A binder for this site on the Phytoplasma septation protein SpoVG had to suit a chemically mixed surface. Its strands offered aromatic and aliphatic side chains to bury, while the neighbouring loops and helix carried charged and polar groups, which are costly to take out of water unless they receive a partner. Variants of a 123-residue nanobody were compared at this site, each made from the best design so far, the current lead. All structures and changes in binding were predictions, not measurements.

Target sequence: MGTFENEDSQSNLQVTNVKVNLYPNSKTRLRGKASITLNDCFVVHGIKIIEGERSLFIAMPSTKNSKGVYIDIAHPITQETRQMIEEECKKVFQEVTENNSQLEGNGPIEDDILSV

Starting nanobody: EVQLVESGGGLVQPGRSLTLSCAASGFEVHDYAMGWYRQAPGKQRELVAAIIFELINYADSVKGRFTISRDNAKNSIYLQMNSLRPEDTALYYCAKGDPGSMTPILKGTNLYWGQGTQVTVSS

Co-folded model of the target and the binder:
């Protein structure tokens, strides 16, 4: 019997656009936020680009539930999809940084998993 | 590559304390949601405590008695267990979730597991 992961191995989900806002003056490890467009038809906002110990990584948008815990509101369910989204976000982050482009992303970081 | 090695389990009397350790390799614990789960015989695994960045979550049954912590320099997490009770007897597992998200640890899905360390609380 095939599992969800086995059948999803042939997914054609694609990131078709990425927009990155830089946060160069953040007091946390936040370095940017991304919006991605999937298959030219669905947008996810608020993906965080975070400085890890060895490389950047992404965190999906989350909200605080009634018990004060941050829960992802959108997230990949396979590592293949997670890595694909991460690679696309990191690529655009580098392009924006190298071109010295500054997009406005200085809004307050409220109710964010990084801002405790 | 990825490896989680739990230690510190043992046999202790009720009311005593024990510290569990989980040494990680192949990734940076500072970047990932990490947690402790436990499984008593015949029961399902249940979340005990989780940590990501500066956020910590505890199961209601251990709140106030157990403390999770992280030492980034040693690439390790710990579980300080105080006021131990017989119902805390279980195999304790270190678990690795995703970077930047507590959701997999909370749901118990897509986790990387250590082999576990046994804690037995008995008179």

Residues were numbered sequentially along each chain, not by an antibody convention.

The first candidate carried Asp31Gly in CDR1. The aspartate had formed a salt bridge with target Arg29, rested against Gly52 and Phe57, and hydrogen-bonded to the backbone of Glu53, close to that residue's negative charge. The candidate ranked far higher and became the current lead. Glycine only grazed Phe57, but binder Glu28 gained hydrogen bonds to the backbone of target Glu53 and Arg54. Removing bulk and a repelling charge probably let the loop settle better, outweighing the lost salt bridge.

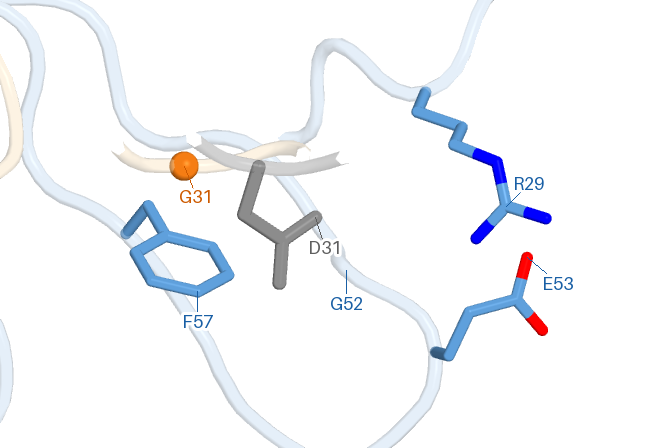
Asp31Gly beside target Arg29, Gly52, Glu53 and Phe57, with the old side chain in gray, the new in orange and target residues in blue. Each close-up shows one of several predicted models, with close polar atoms joined by dashes; some don't hold up in repeat predictions, and the text doesn't count them.

Gly31Val put a branched side chain where glycine had lightly met target Phe57. By the model, this candidate was far less likely to bind. Valine lay against Phe57, but binder Glu28 and Tyr32 both lost contact with that ring, suggesting that a side chain here competed with its neighbours for room.

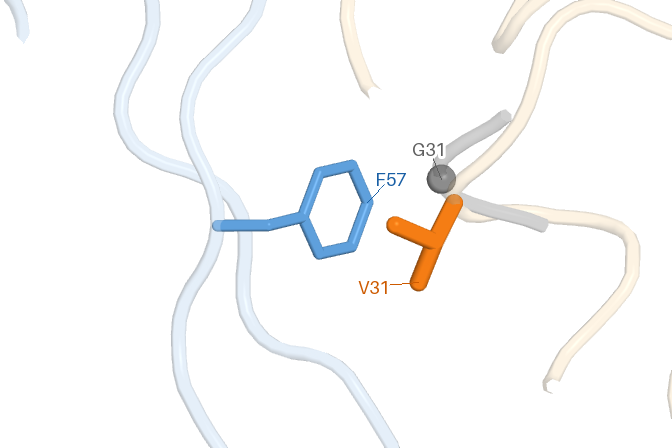
Gly31Val, shown with target Phe57.

In CDR2, Glu54Thr replaced a glutamate that had no consistent contact with the target. The mutation was expected to hurt greatly, and the nanobody could no longer be placed reliably. The contacts did not explain this, although an effect on loop shape or overall charge was possible.

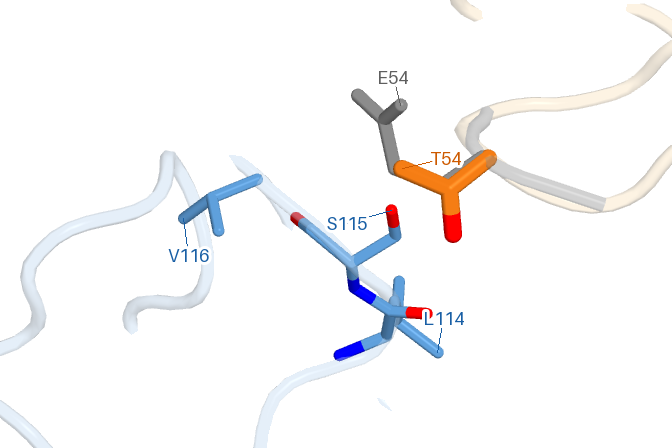
Glu54Thr laid onto the earlier design's pose, near target Leu114, Ser115 and Val116.

Glu28Ser shortened the CDR1 residue that lay against target Gly52, Glu53 and Phe57 and hydrogen-bonded to the backbone of Glu53 and Arg54. It ranked far below the current lead, with no dependable binding geometry. Serine probably lacked the reach and the carboxylate needed to hold this target loop.

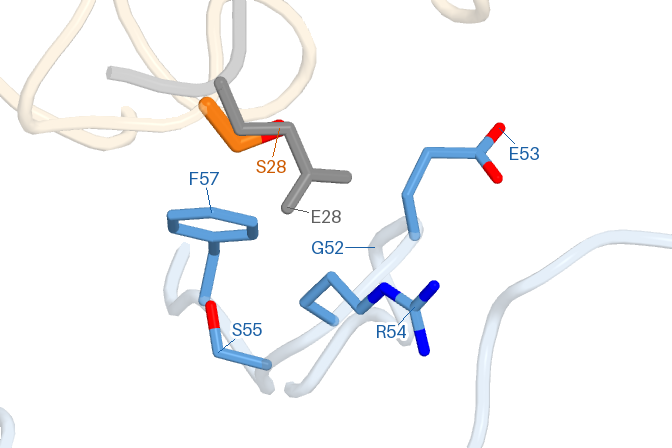
Glu28Ser with target Gly52, Glu53, Arg54, Ser55 and Phe57.

Gly100Tyr introduced a ring into CDR3, at a glycine whose backbone was hydrogen-bonded to that of target Met60. The model judged this candidate much less likely to bind and found no convincing placement for it. Two backbones must approach closely to pair, which may have left no space for a large side chain.

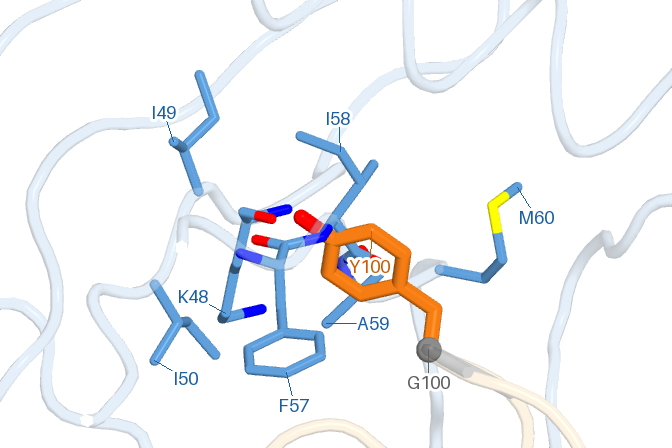
Gly100Tyr superimposed on the earlier design's pose, among target Lys48 to Ile50 and Phe57 to Met60.

One residue along, Ser101Pro replaced a serine in light contact with target Met60, Asp72 and His75. This mutation was expected to hurt severely, and the arrangement of the complex became uncertain. Proline restricts the backbone and removes its amide hydrogen, either of which could have disturbed the adjacent pairing with Met60.

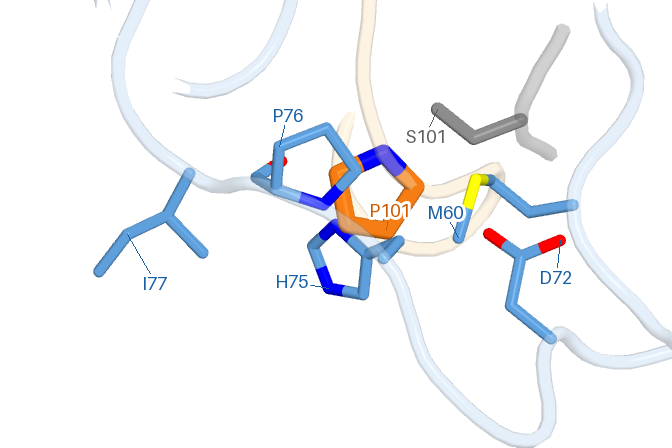
Ser101Pro laid onto the earlier design's pose, with target Met60, Asp72, His75, Pro76 and Ile77.

Gly31Pro exchanged the flexible CDR1 glycine at the edge of target Phe57 for a rigid residue. The candidate ranked lower. Proline made contact with Phe57, while binder Tyr32 and Phe53 lost theirs. With aspartate, valine and proline all behind glycine, the position appeared to need minimal bulk or a backbone shape that glycine adopts most easily.

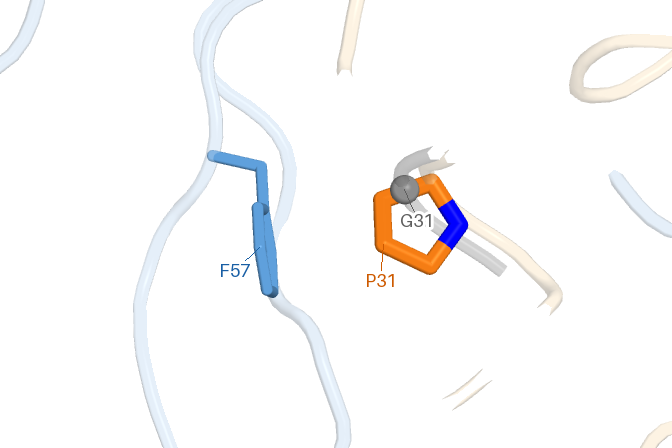
Gly31Pro next to target Phe57.

Asp98Glu lengthened, by one methylene group, a CDR3 acid that had scarcely reached target Arg82. This candidate was more likely to bind, by the model, and took over as the current lead. Glutamate lay along Arg82 and formed a salt bridge with it, while binder Thr103 gained contact with target Asp72 and binder Pro104 with target His75. Since the charge was unchanged, the benefit probably came from reach.

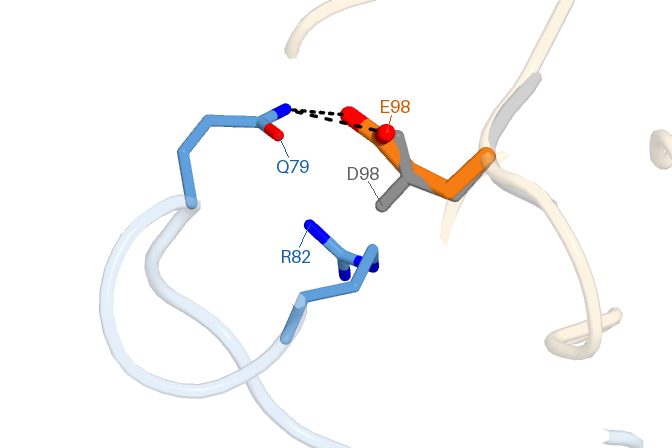
Asp98Glu with target Gln79 and Arg82.

Ser101Tyr enlarged the serine that, in this design, skimmed target Met60, Asp72, His75 and Pro76. The candidate ranked higher and was carried forward as the current lead. Tyrosine nestled against Met60, His75, Pro76 and Arg82 and hydrogen-bonded to the backbone of Pro76, while binder Thr103 traded some contact with Asp72 for a hydrogen bond to His75. The ring seemed to fill space that serine had left empty, with its hydroxyl providing a polar anchor.

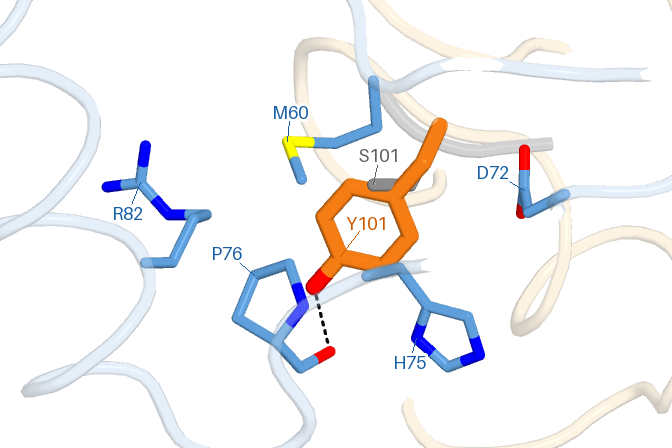
Ser101Tyr among target Met60, Asp72, His75, Pro76 and Arg82.

Tyr32Phe removed the hydroxyl from a CDR1 ring that leaned on target Phe57. The ranking hardly moved, and tyrosine was retained. Phenylalanine made the same contact, implying that the ring mattered more than its hydroxyl.

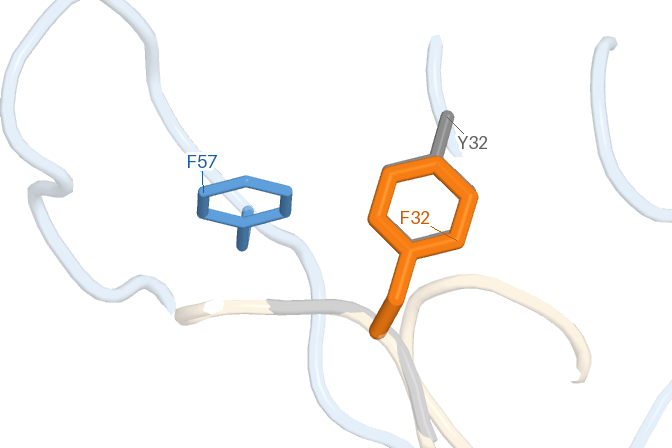
Tyr32Phe beside target Phe57.

Pro99Leu replaced the CDR3 proline that rested on target Arg82. Binding became far less likely in the model. Leucine touched both Arg82 and Phe57, but binder Tyr32 parted from Phe57, binder Tyr101 parted from Arg82, and binder Glu98 lost a hydrogen bond to target Gln79. The compact, rigid proline had probably kept the surrounding residues in position.

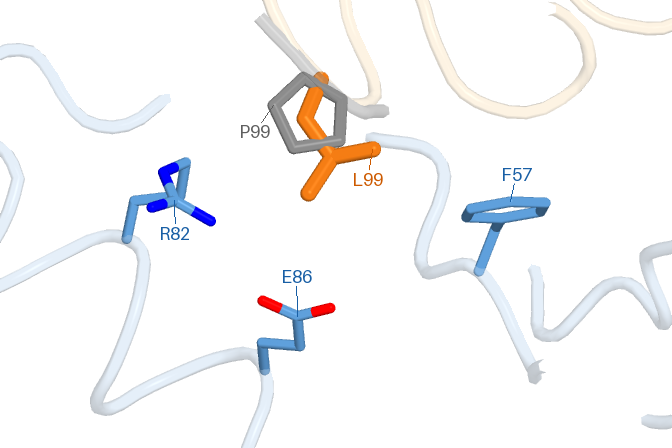
Pro99Leu with target Phe57, Arg82 and Glu86.

Glu28Thr altered the glutamate that now contacted target Gly52, Glu53 and Phe57 and hydrogen-bonded to Ser55 and the backbone of Glu53 and Arg54. The mutation was expected to hurt. Threonine kept only a contact with Glu53 and made none of the hydrogen bonds. As with serine, a short hydroxyl side chain seemed unable to stand in for a long acidic one.

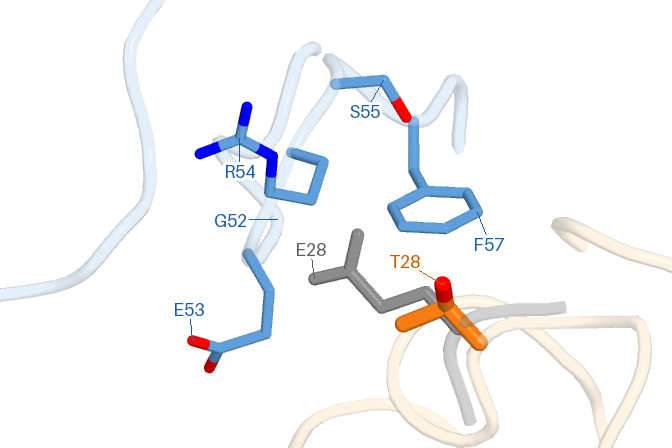
Glu28Thr alongside target Gly52 to Ser55 and Phe57.

Ile56Val trimmed a CDR2 side chain in marginal contact with target Tyr70. The candidate was about as likely to bind as the current lead, by the model, and was not adopted. Valine brushed Tyr70 just as lightly, so the extra carbon had apparently contributed little.

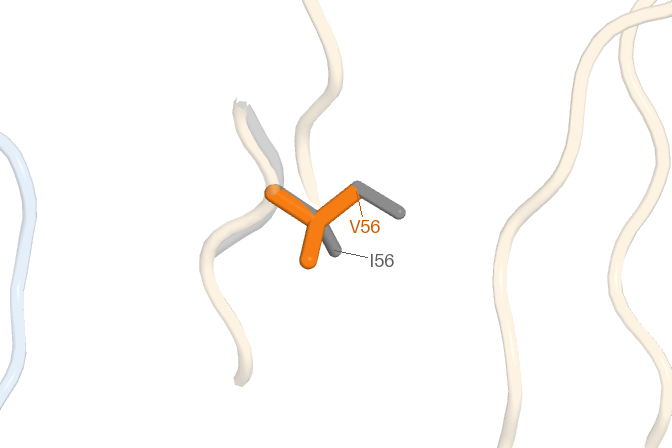
Ile56Val, with no target residue near enough to be drawn.

Tyr101Val substituted a small aliphatic group for the ring that engaged target Met60, His75, Pro76 and Arg82. It ranked below the current lead. Valine still met Met60 and His75 but reached neither Pro76 nor Arg82, and the hydrogen bonds from binder Glu98 to target Gln79 and from binder Thr103 to target His75 disappeared. This suggested that the site rewarded tyrosine's length and polar tip as well as hydrophobicity.

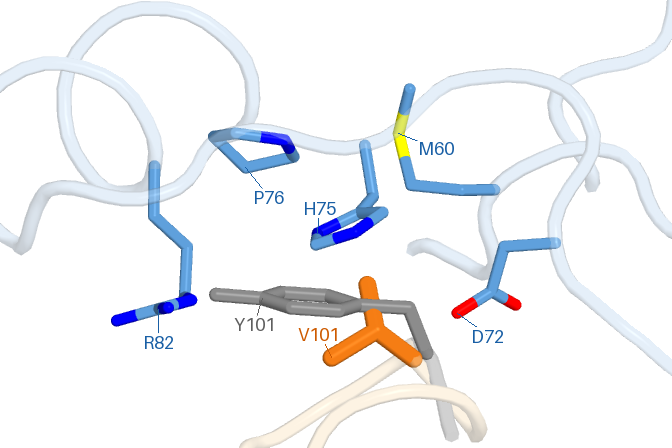
Tyr101Val with target Met60, Asp72, His75, Pro76 and Arg82.

Gly100Ile added a branched side chain at the glycine paired with the backbone of target Met60. The mutation was expected to hurt badly, and no trustworthy complex emerged. Aromatic and aliphatic replacements had thus fared alike, consistent with a tight approach or a loop conformation that depended on glycine.

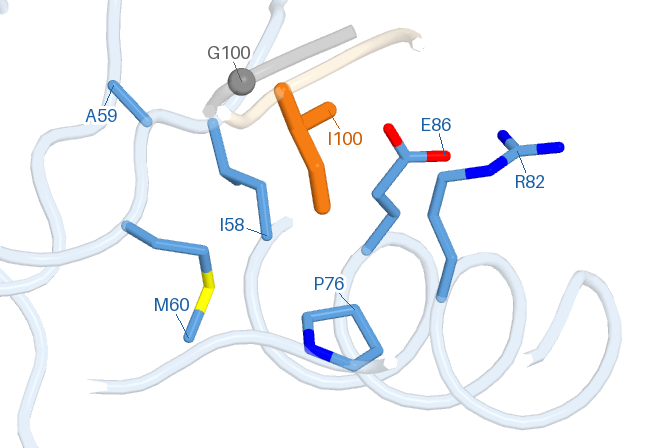
Gly100Ile overlaid on the earlier design's pose, with target Ile58 to Met60, Pro76, Arg82 and Glu86.

His30Asp placed an acid in CDR1 where histidine had loosely bordered target Arg29, Ile50, Glu51 and Gly52. It ranked about level with the current lead, which was kept. Aspartate formed a salt bridge with Arg29 and a hydrogen bond to the backbone of target Glu53. However, binder Arg70 now lay near the like charge of Arg29, binder Glu28 lost contact with Gly52, and binder Tyr101 lost its hydrogen bond to target Pro76. These gains and losses may have cancelled.

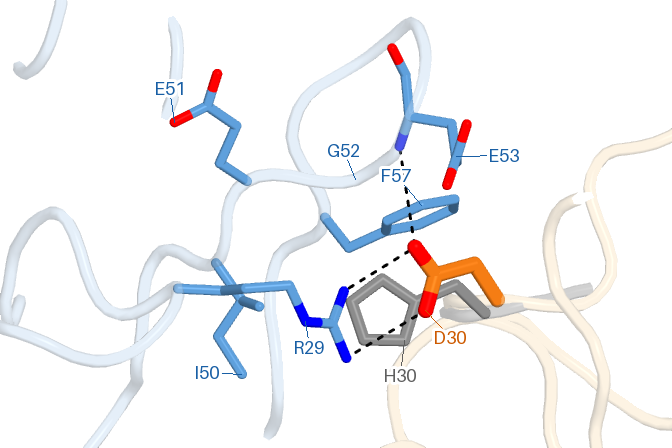
His30Asp with target Arg29, Ile50 to Glu53, and Phe57.

The best design overall combined Asp31Gly, Asp98Glu and Ser101Tyr. It ranked far above the starting nanobody, and its interface was predicted with confidence.

Final nanobody: EVQLVESGGGLVQPGRSLTLSCAASGFEVHGYAMGWYRQAPGKQRELVAAIIFELINYADSVKGRFTISRDNAKNSIYLQMNSLRPEDTALYYCAKGEPGYMTPILKGTNLYWGQGTQVTVSS

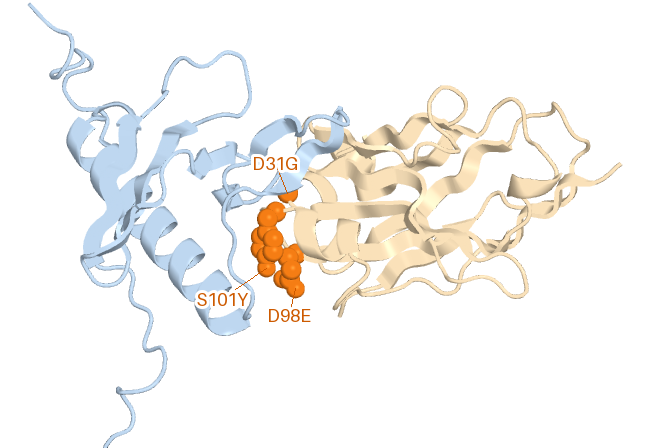
The whole final complex, with the target in pale blue, the binder in pale orange and side chains that differ from the start as orange spheres.

Taken together, the predictions favored a binder that covered the hydrophobic strands while giving nearby backbone and charged groups suitable partners. In CDR1, this meant a long acid at position 28 for the target loop from Gly52 to Ser55, glycine at 31, and either tyrosine or phenylalanine at 32 against target Phe57. In CDR2, Phe53 covered target Ile50, Phe57 and Ala59, and binder Leu55 and Asn57 met target Tyr70, although these positions were not varied. In CDR3, the preferred residues were glutamate at 98 to reach target Arg82, proline at 99, glycine at 100 to pair with the backbone of target Met60, and tyrosine at 101 to span target Met60, His75, Pro76 and Arg82. Binder Met102 and Thr103 added hydrogen bonds to target Asp72.

The predictions disfavored side chains at binder positions 31 and 100, short hydroxyl residues at 28, leucine at 99, proline or valine in place of a ring at 101, and, for unclear reasons, threonine at 54. A new contact was generally not expected to help when it cost neighbouring residues the contacts they already made.